A surface rich in lysine and arginine poses an awkward chemical problem: its charges are flexible and comfortable in water, while its hydrophobic side chains lie scattered among them. The helical face of bacterial small ribosomal subunit protein bS20 is such a surface, and here it is the target for a nanobody. Every structure and outcome below comes from a computer model's predictions, with nothing measured.

Target sequence: MASSEEKRYQQSVKRHDRNQSVKSRLKTTIKKVIAATEAKDPAATETELRLAASELQKAGRKRILHPNTASRRVARLSRLVQKSKSAAVSA

Starting nanobody: QVQLQESGGGLVQAGGSLRLSCVASGRSIEDSRMVWFRQAPGKERKFVAAILDRNTNYAESVKGRFTISRDNAKNTVHLQMNSLKPEDTAVYYCHSIDILDLEGYWGKGTQVTVSS

Co-folded model of the target and the binder:
């Protein structure tokens, strides 16, 4: 039988693992946006941006990220996409 | 707080080579998109090259001549510039974007001058 201290430790490891899994998924999602902009694929870029914004906002609602942090990161990612559209057009 | 410091600029004759370095402090660049931009006198700052993980991307005007690379152990990104042309003359800036928080930081720039 697991002790009370071992049960608390196992629960803290589970919380840490969940948070790291979400952060890893967020990185992957954001990398997909960047890859689409570098491939100069506007349709894929818009699709991936929408998905990444949804994941960031979900992380904010679940308090894995502070809601203000999630909103700020969505805005920054949108700006990055908009800047890549401008560079692609003028190039 | 991330600080970026470029080095390796200078004066070089057309056809020559230079190697730029950008050393980051304050945060590991392992999970960052690292970018080189350049700004010629009187012109807007323009994209040159980027690296994220193992993926690289180049402006068309430098493909085949410039190579971006990173050394995560030294927290440094490099730009190897070969077959330099007078039109490569510019201040070269290092730019860092952390993938998770999407914060961007700029270096102070290093001057590259290519004489004919």
């Amino acid at each position: 039988m697991a002790s009370s201290e071992e049960k608390r430790y196992q629960q803290s490891v589970k919380r840490h693992d969940r948070n790291q899994s979400v952060k890893s998924r967020l990185k992957t999602t954001i990398k997909k946006v960047i890859a689409a902009t570098e491939a100069k694929d506007p349709a894929a870029t818009e699709t991936e941006l929408r998905l990444a914004a949804s994941e960031l906002q979900k992380a904010g609602r679940k308090r894995i990220l502070h809601p203000n942090t999630a909103s700020r990161r969505v805005a920054r990612l949108s700006r990055l996409v908009q800047k890549s559209k401008s560079a692609a057009v003028s190039a | 707080q991330v600080q970026l410091q470029e080095s390796g600029g200078g004066l070089v004759q057309a056809g020559g080579s230079l190697r730029l370095s950008c050393v980051a402090s304050g945060r590991s660049i392992e999970d960052s998109r690292m970018v080189w931009f350049r700004q010629a006198p009187g012109k807007e700052r323009k994209f040159v090259a980027a690296i994220l993980d193992r993926n690289t991307n180049y402006a068309e005007s430098v493909k085949g001549r410039f190579t971006i690379s990173r050394d995560n152990a030294k927290n440094t990104v490099h730009l190897q510039m070969n077959s330099l042309k007078p039109e490569d003359t510019a201040v070269y800036y290092c730019h860092s974007i952390d993938i998770l928080d999407l914060e961007g930081y700029w270096g102070k720039g290093t001057q590259v001058t290519v004489s004919s």

Numbering runs sequentially along each chain, not by an antibody scheme. Swaps are always in the nanobody, and the partners they touch belong to the target. Each trial is compared with the current lead, initially the starting design.

## Trial 1: Three loop positions

In N57F+I97V+L102I, the nanobody's Asn57 starts out against target Glu38, Ile97 grazes Leu80, and Leu102 rests on Arg73, Arg76 and Leu77. The set is computed to be strongly unfavorable. The model finds no reliable pose, so no single swap can be blamed.

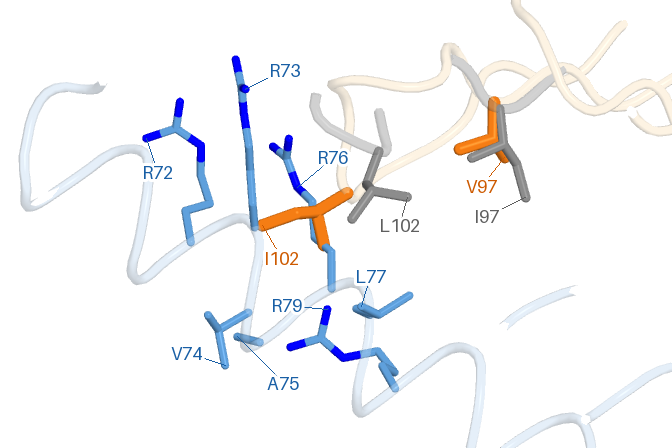
L102I and I97V overlaid on the earlier pose near Arg73, Arg76 and Leu77, with old side chains gray, new ones orange and target residues blue. Throughout, dashed lines are the polar contacts of just the one model drawn; only those that persist from model to model count as bonds in the text.

## Trial 2: An amide and two aromatics

D53N+N57Y+L102W changes Asp53, which forms a salt bridge with target Lys31, along with the same Asn57 and Leu102. The computed effect is very unfavorable, leaving the pose uncertain. Losing a charge pair while adding two bulky rings may be too disruptive.

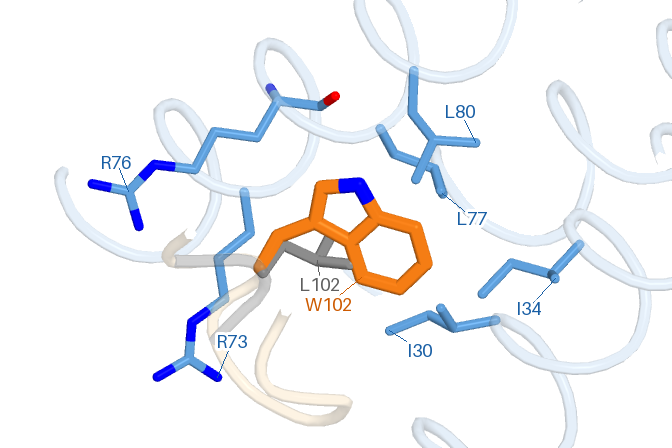
L102W overlaid on the earlier pose near Ile30, Arg73, Arg76 and Leu77.

## Trial 3: Alanines in CDR3

Before A50T+I99A+E103A, Ala50 brushes target Glu38, Ile99 lies across Lys27, Ile30 and Lys31, and Glu103 pairs with Arg76. The change is computed to be unfavorable. Ala99 keeps only Lys31, the Arg76 salt bridge disappears, and neighboring Leu100 loses two partners, suggesting that the trimmed loop covers too little surface.

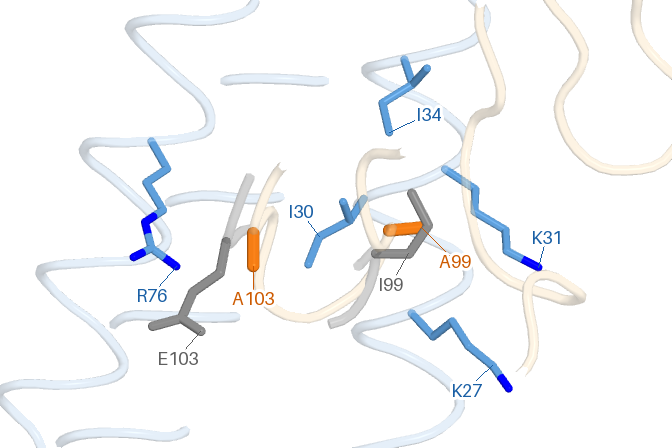
I99A and E103A beside Lys27, Ile30, Lys31 and Arg76.

## Trial 4: Two tyrosines

L52Y+D101Y replaces Leu52, which sits on target Lys31 and Ile34, and Asp101, which makes a backbone hydrogen bond to Arg76. This pair is computed to be highly unfavorable. Crowding is possible, but there is no dependable structure to confirm it.

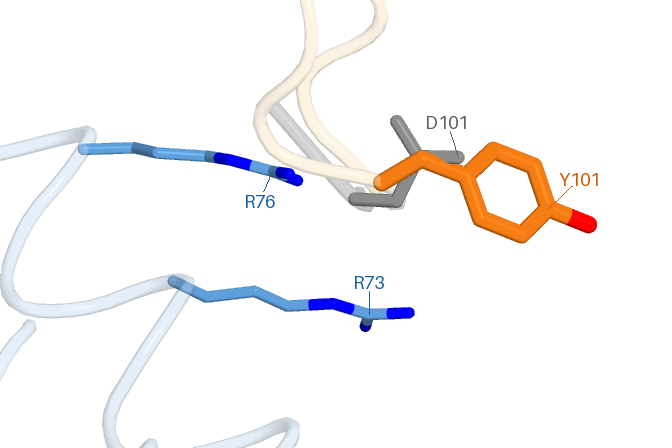
D101Y overlaid on the earlier pose near Arg73 and Arg76.

## Trial 5: Two glutamates

R54E+G104E alters two residues with no lasting target contact. The computed effect is about neutral, and the current lead stays. Glu54 finds no partner, while Glu104 bridges to target Lys83. An exposed ion pair may barely repay the cost of shedding water.

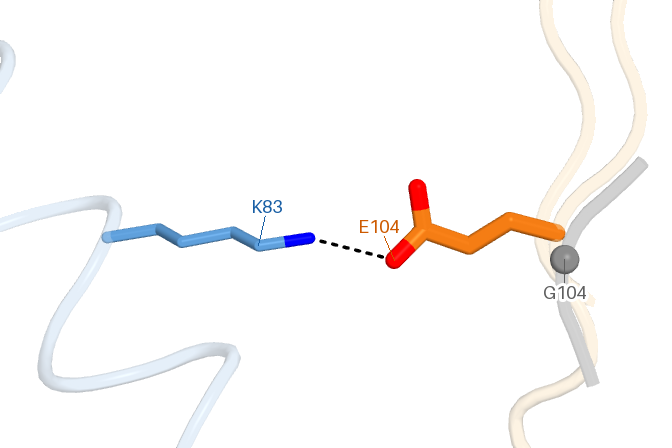
G104E beside Lys83.

## Trial 6: Moving a charge

D101N+L102E changes Asp101, hydrogen-bonded to target Arg76, and Leu102, lying on Arg73, Arg76 and Leu77. The swaps are computed to be unfavorable. Glu102 pairs with Arg73 but leaves Leu77, the Arg76 hydrogen bond goes, and the pose shifts. The new charge pair seems a poor trade for those contacts.

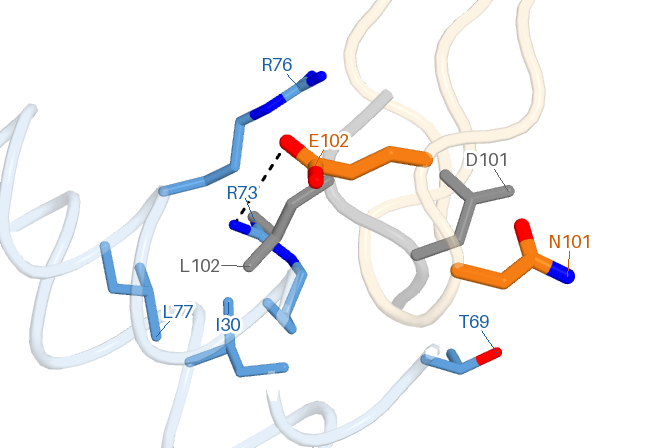
L102E and D101N near Thr69, Arg73, Arg76 and Leu77.

## Trial 7: An isomer and a glycine

L100I+D101G involves Asp101 again, plus Leu100, which nestles against target Lys23, Leu26 and Lys27 and makes a backbone hydrogen bond to Arg73. The computed result is unfavorable. Both hydrogen bonds survive, but Ile100 packs only on Lys27. Leucine's shape may matter, though glycine could also loosen the loop.

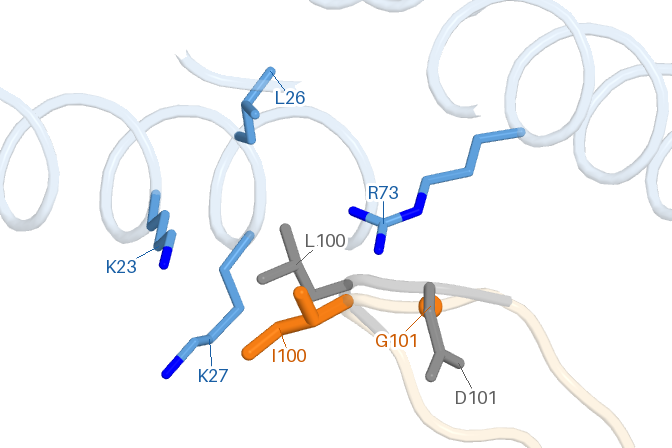
L100I and D101G near Lys23, Leu26, Lys27 and Arg73.

## Trial 8: Charges in CDR1

D31S+R33Y takes out Asp31, paired with target Lys27, and Arg33, which touches Ile34 and pairs with Glu38. Together they are computed to be strongly unfavorable, with no trustworthy pose. Two salt bridges are removed at once, so their separate value is unclear.

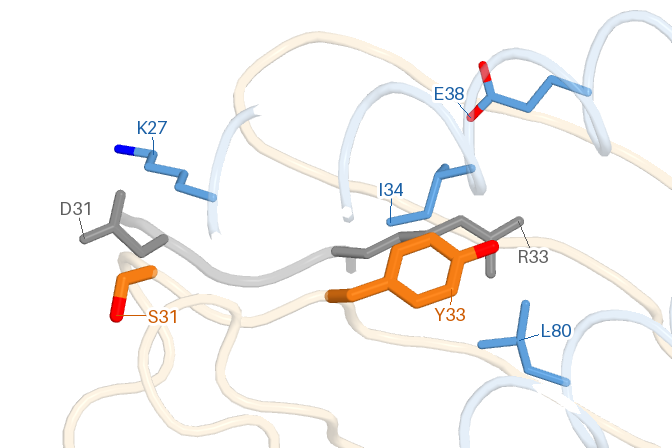
R33Y and D31S near Lys27, Ile34 and Glu38.

## Trial 9: Small polar side chains

D53S+L100D+D101T replaces the nanobody's partners for target Lys31, the Lys23/Leu26/Lys27 patch and Arg76, respectively. The computed outcome is heavily unfavorable, and no convincing complex emerges. Aspartate is probably a poor substitute for leucine against that patch, although a salt bridge is sacrificed too.

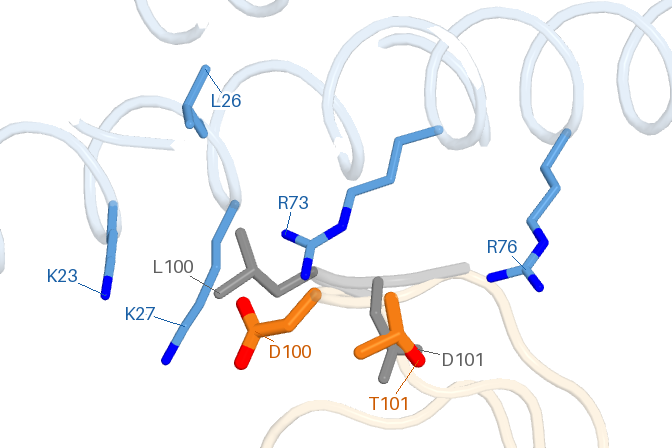
L100D and D101T near Lys23, Leu26, Lys27 and Arg76.

## Trial 10: One swap per loop

In R33Y+T56L+D101Q, Arg33 begins on target Ile34 and Glu38, Thr56 has no steady partner, and Asp101 hydrogen-bonds to Arg76. The combination is computed to be favorable and becomes the current lead.

Tyr33 packs on both Ile34 and Glu38 and hydrogen-bonds to the latter, plausibly suiting this mixed patch. Gln101 keeps the backbone bond, and Leu56 stays clear. Credit cannot be divided, but tyrosine's acceptance here points to D31S as the likelier problem in trial 8.

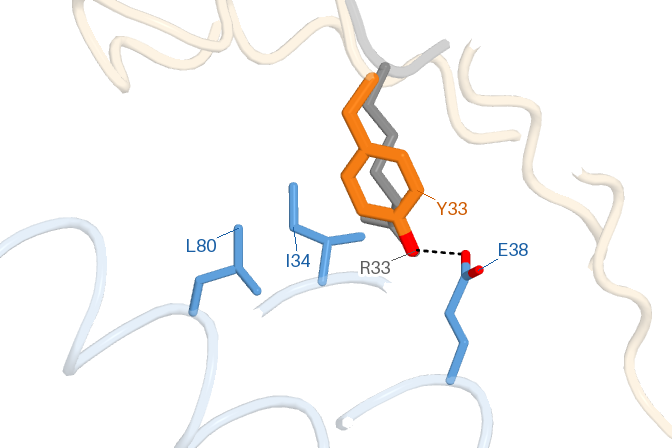
R33Y beside Ile34, Glu38 and Leu80.

## Trial 11: Less side chain

Y33G+N57D+L100A changes Tyr33 and Asn57, both touching target Glu38, and Leu100 on its patch around Leu26. This is computed to be very unfavorable. The pose becomes uncertain, perhaps because two packing groups vanish and an acid is placed near another acid.

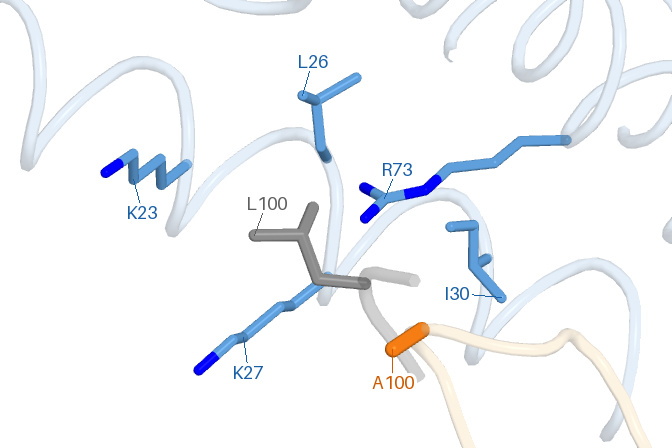
L100A near Lys23, Leu26 and Lys27.

## Trial 12: Three rings

D31Y+N57Y+L100F puts aromatics where the nanobody meets target Lys27, Glu38 and the Leu26 patch. The computed effect is sharply unfavorable, without a credible pose. As in trial 8, the acid facing Lys27 is gone, though the added bulk could equally be responsible.

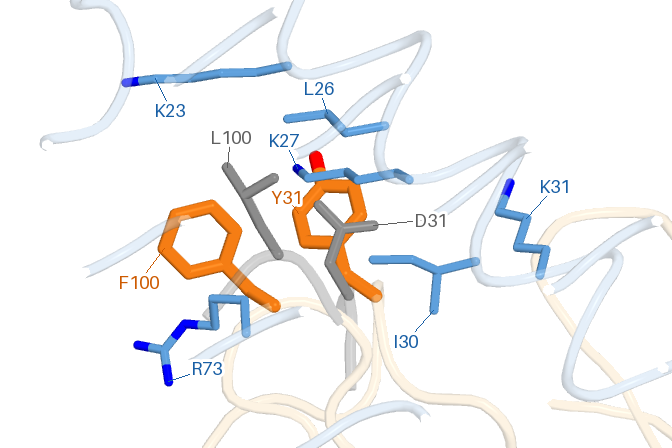
L100F and D31Y near Lys23, Leu26, Lys27 and Lys31.

## Trial 13: Around target Ile34

Y33W+L52F enlarges Tyr33, on target Ile34 and Glu38, and Leu52, on Lys31 and Ile34. The pair is computed to be strongly unfavorable, and the model cannot place the nanobody reliably. The two rings may compete for room, and tryptophan lacks tyrosine's hydroxyl.

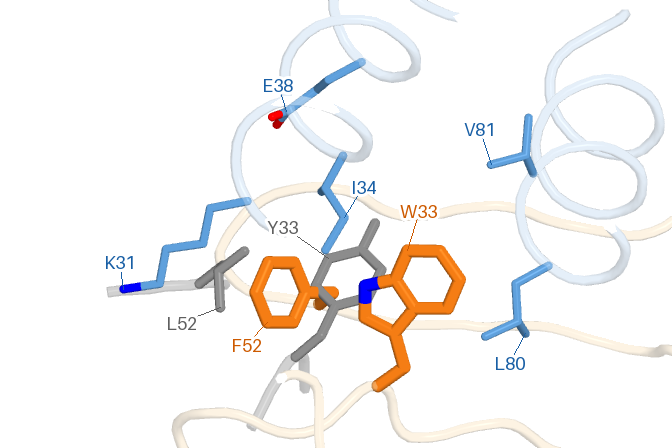
Y33W and L52F near Lys31, Ile34 and Glu38.

## Trial 14: The flanks of CDR3

I97L+G104E changes Ile97, which now rests on target Leu80, and Gly104, which has no steady partner. Computed to be favorable, this variant takes over as the current lead.

Leu97 stays on Leu80, Glu104 bridges to Lys83, and the pose shifts, with the nanobody's Asp31 now packing on Lys27. Since G104E showed no benefit alongside R54E, leucine's fit may be the difference, or the two swaps may cooperate.

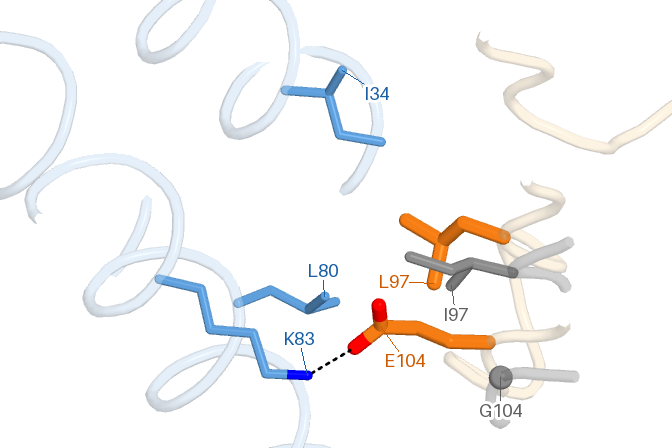
I97L and G104E near Ile34, Leu80 and Lys83.

## Trial 15: Positions 55, 98 and 102

In N55R+D98A+L102V, Asn55 and Asp98 start without steady contacts, while Leu102 touches target Ile30, Arg73, Arg76 and Leu77. The computed result is favorable, and all three swaps join the current lead.

Arg55 lies on Ala35 and forms a salt bridge with Glu38, a plausible source of gain. Ala98 remains uninvolved. Val102 keeps just Arg76 and Leu77, while the nanobody's Gln101 settles against Arg73.

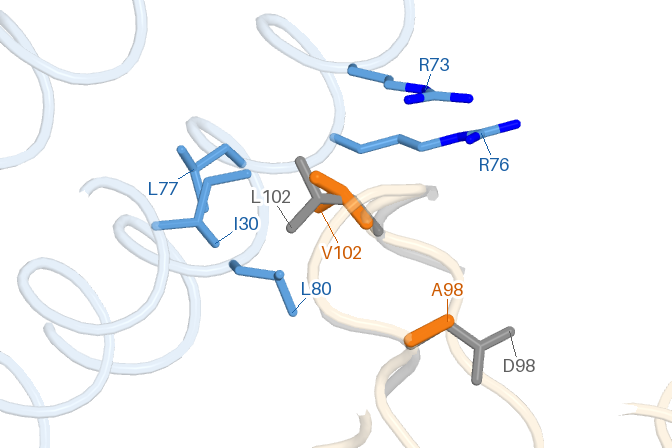
L102V and D98A near Ile30, Arg73, Arg76 and Leu77.

## Trial 16: Two acids and a methionine

D31E+L100D+V102M changes Asp31, paired with target Lys27, Leu100, on the Leu26 patch, and Val102, on Arg76 and Leu77. The set is computed to be highly unfavorable. Glu31 keeps the salt bridge and Met102 reaches more partners, but Asp100 retains only its backbone bond, and Leu97 leaves Ile34 and Leu80. Lost hydrophobic packing is the likely cost.

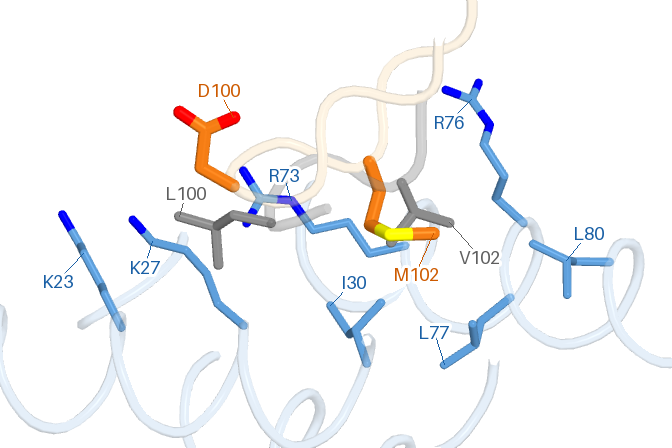
V102M and L100D near Lys23, Lys27, Ile30, Arg73 and Arg76.

## Trial 17: Around target Glu38

Ahead of A50Y+R55K+L97F, Ala50 skims target Glu38, Arg55 contacts Ala35 and Glu38, and Leu97 touches Ile34 and Leu80. The computed effect is strongly unfavorable. Phe97 adds Ile30 and Tyr50 hydrogen-bonds to Glu38, but the nanobody's Tyr33, Lys55 and Asn57 all lose that glutamate. One new partner seems to displace three.

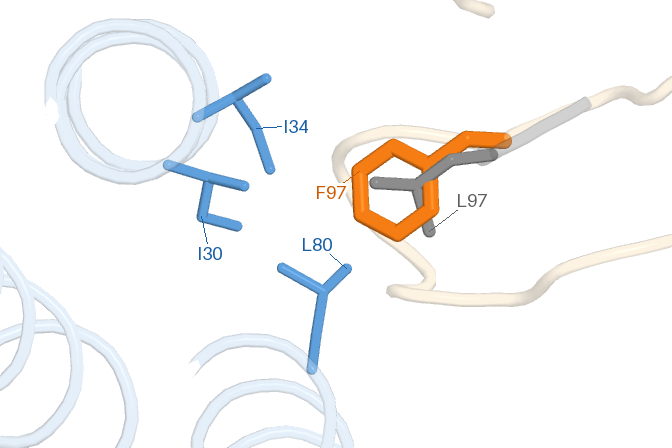
L97F beside Ile30, Ile34 and Leu80.

## Trial 18: Two leucines

Q101L+V102L replaces Gln101, touching target Arg73 and Arg76, and Val102, on Arg76 and Leu77. This is computed to be unfavorable. Leu102 regains Ile30 and Arg73, but Leu101 stops packing on Arg73 and Leu97 loses Ile34. As with methionine, a longer residue at 102 may unseat Leu97.

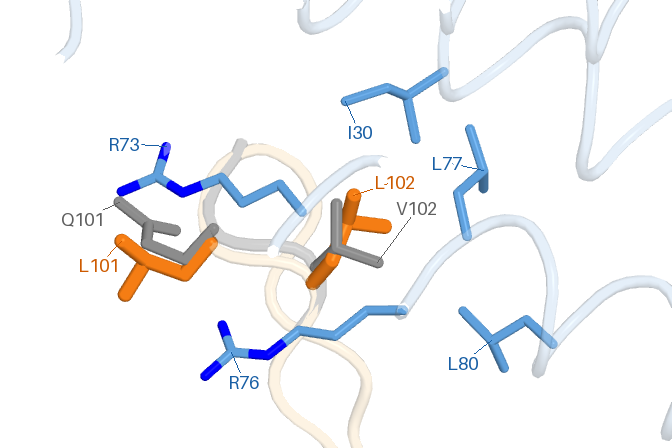
V102L and Q101L near Ile30, Arg73, Arg76 and Leu77.

## Trial 19: Relocating rings

Y33L+L100H+Q101Y changes the nanobody's partners for target Ile34 and Glu38, the Leu26 patch, and Arg73 and Arg76. The swaps are computed to be very unfavorable, yielding no reliable pose. Losing both the tyrosine's hydrogen bond and leucine's fit may explain it.

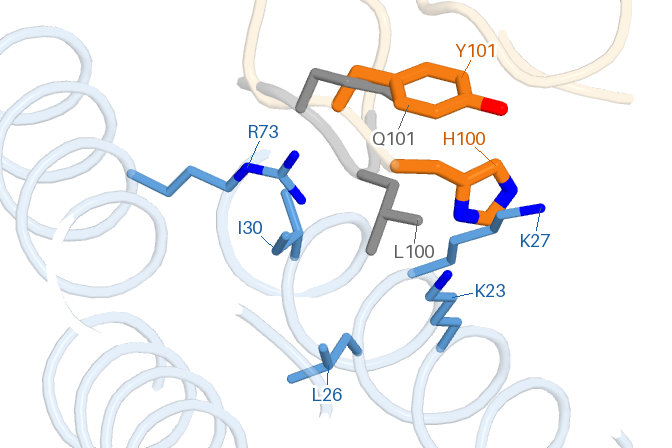
L100H and Q101Y overlaid on the earlier pose near Lys23, Leu26, Lys27 and Arg73.

## What this target wants

The best design overall comes from trial 15 and carries R33Y+N55R+T56L+I97L+D98A+D101Q+L102V+G104E. It is computed to be far more favorable than the start, with a confidently modelled interface.

Final nanobody: QVQLQESGGGLVQAGGSLRLSCVASGRSIEDSYMVWFRQAPGKERKFVAAILDRRLNYAESVKGRFTISRDNAKNTVHLQMNSLKPEDTAVYYCHSLAILQVEEYWGKGTQVTVSS

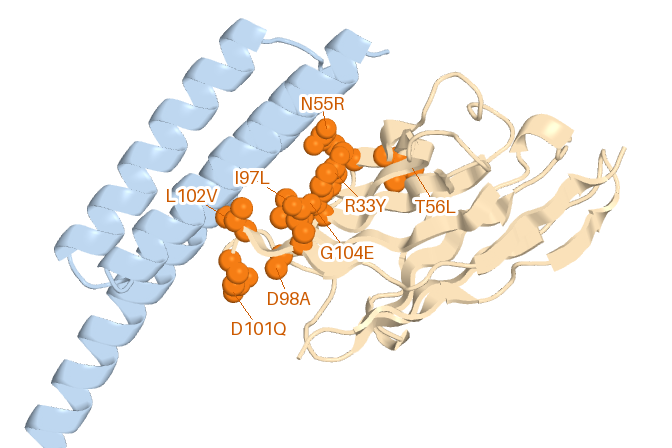
The final complex, with the target pale blue, the nanobody pale orange and changed side chains as orange spheres.

The predictions favor an aliphatic CDR3: Leu97 on target Ile34 and Leu80, Ile99 on Ile30 and the neighboring lysines, Leu100 on Lys23, Leu26 and Lys27, and a compact Val102 on Arg76 and Leu77. Backbone hydrogen bonds from positions 100 and 101 hold Arg73 and Arg76, and glutamine suits 101.

Around that core, they favor the nanobody's acids Asp31, Asp53, Glu103 and Glu104 facing target Lys27, Lys31, Arg76 and Lys83, respectively, with Leu52 also on Lys31. Target Glu38 is best served by Tyr33, Arg55 and Asn57 together.

Since swaps were always grouped, these preferences are inferences. The predictions argue against replacing Leu100, stripping the acids that face Lys27 and Lys31, trading hydrophobic packing for charge, and adding rings at 50, 52, 57 or within CDR3. On this target, a side chain that touches more helps little if it pushes its neighbors out of place.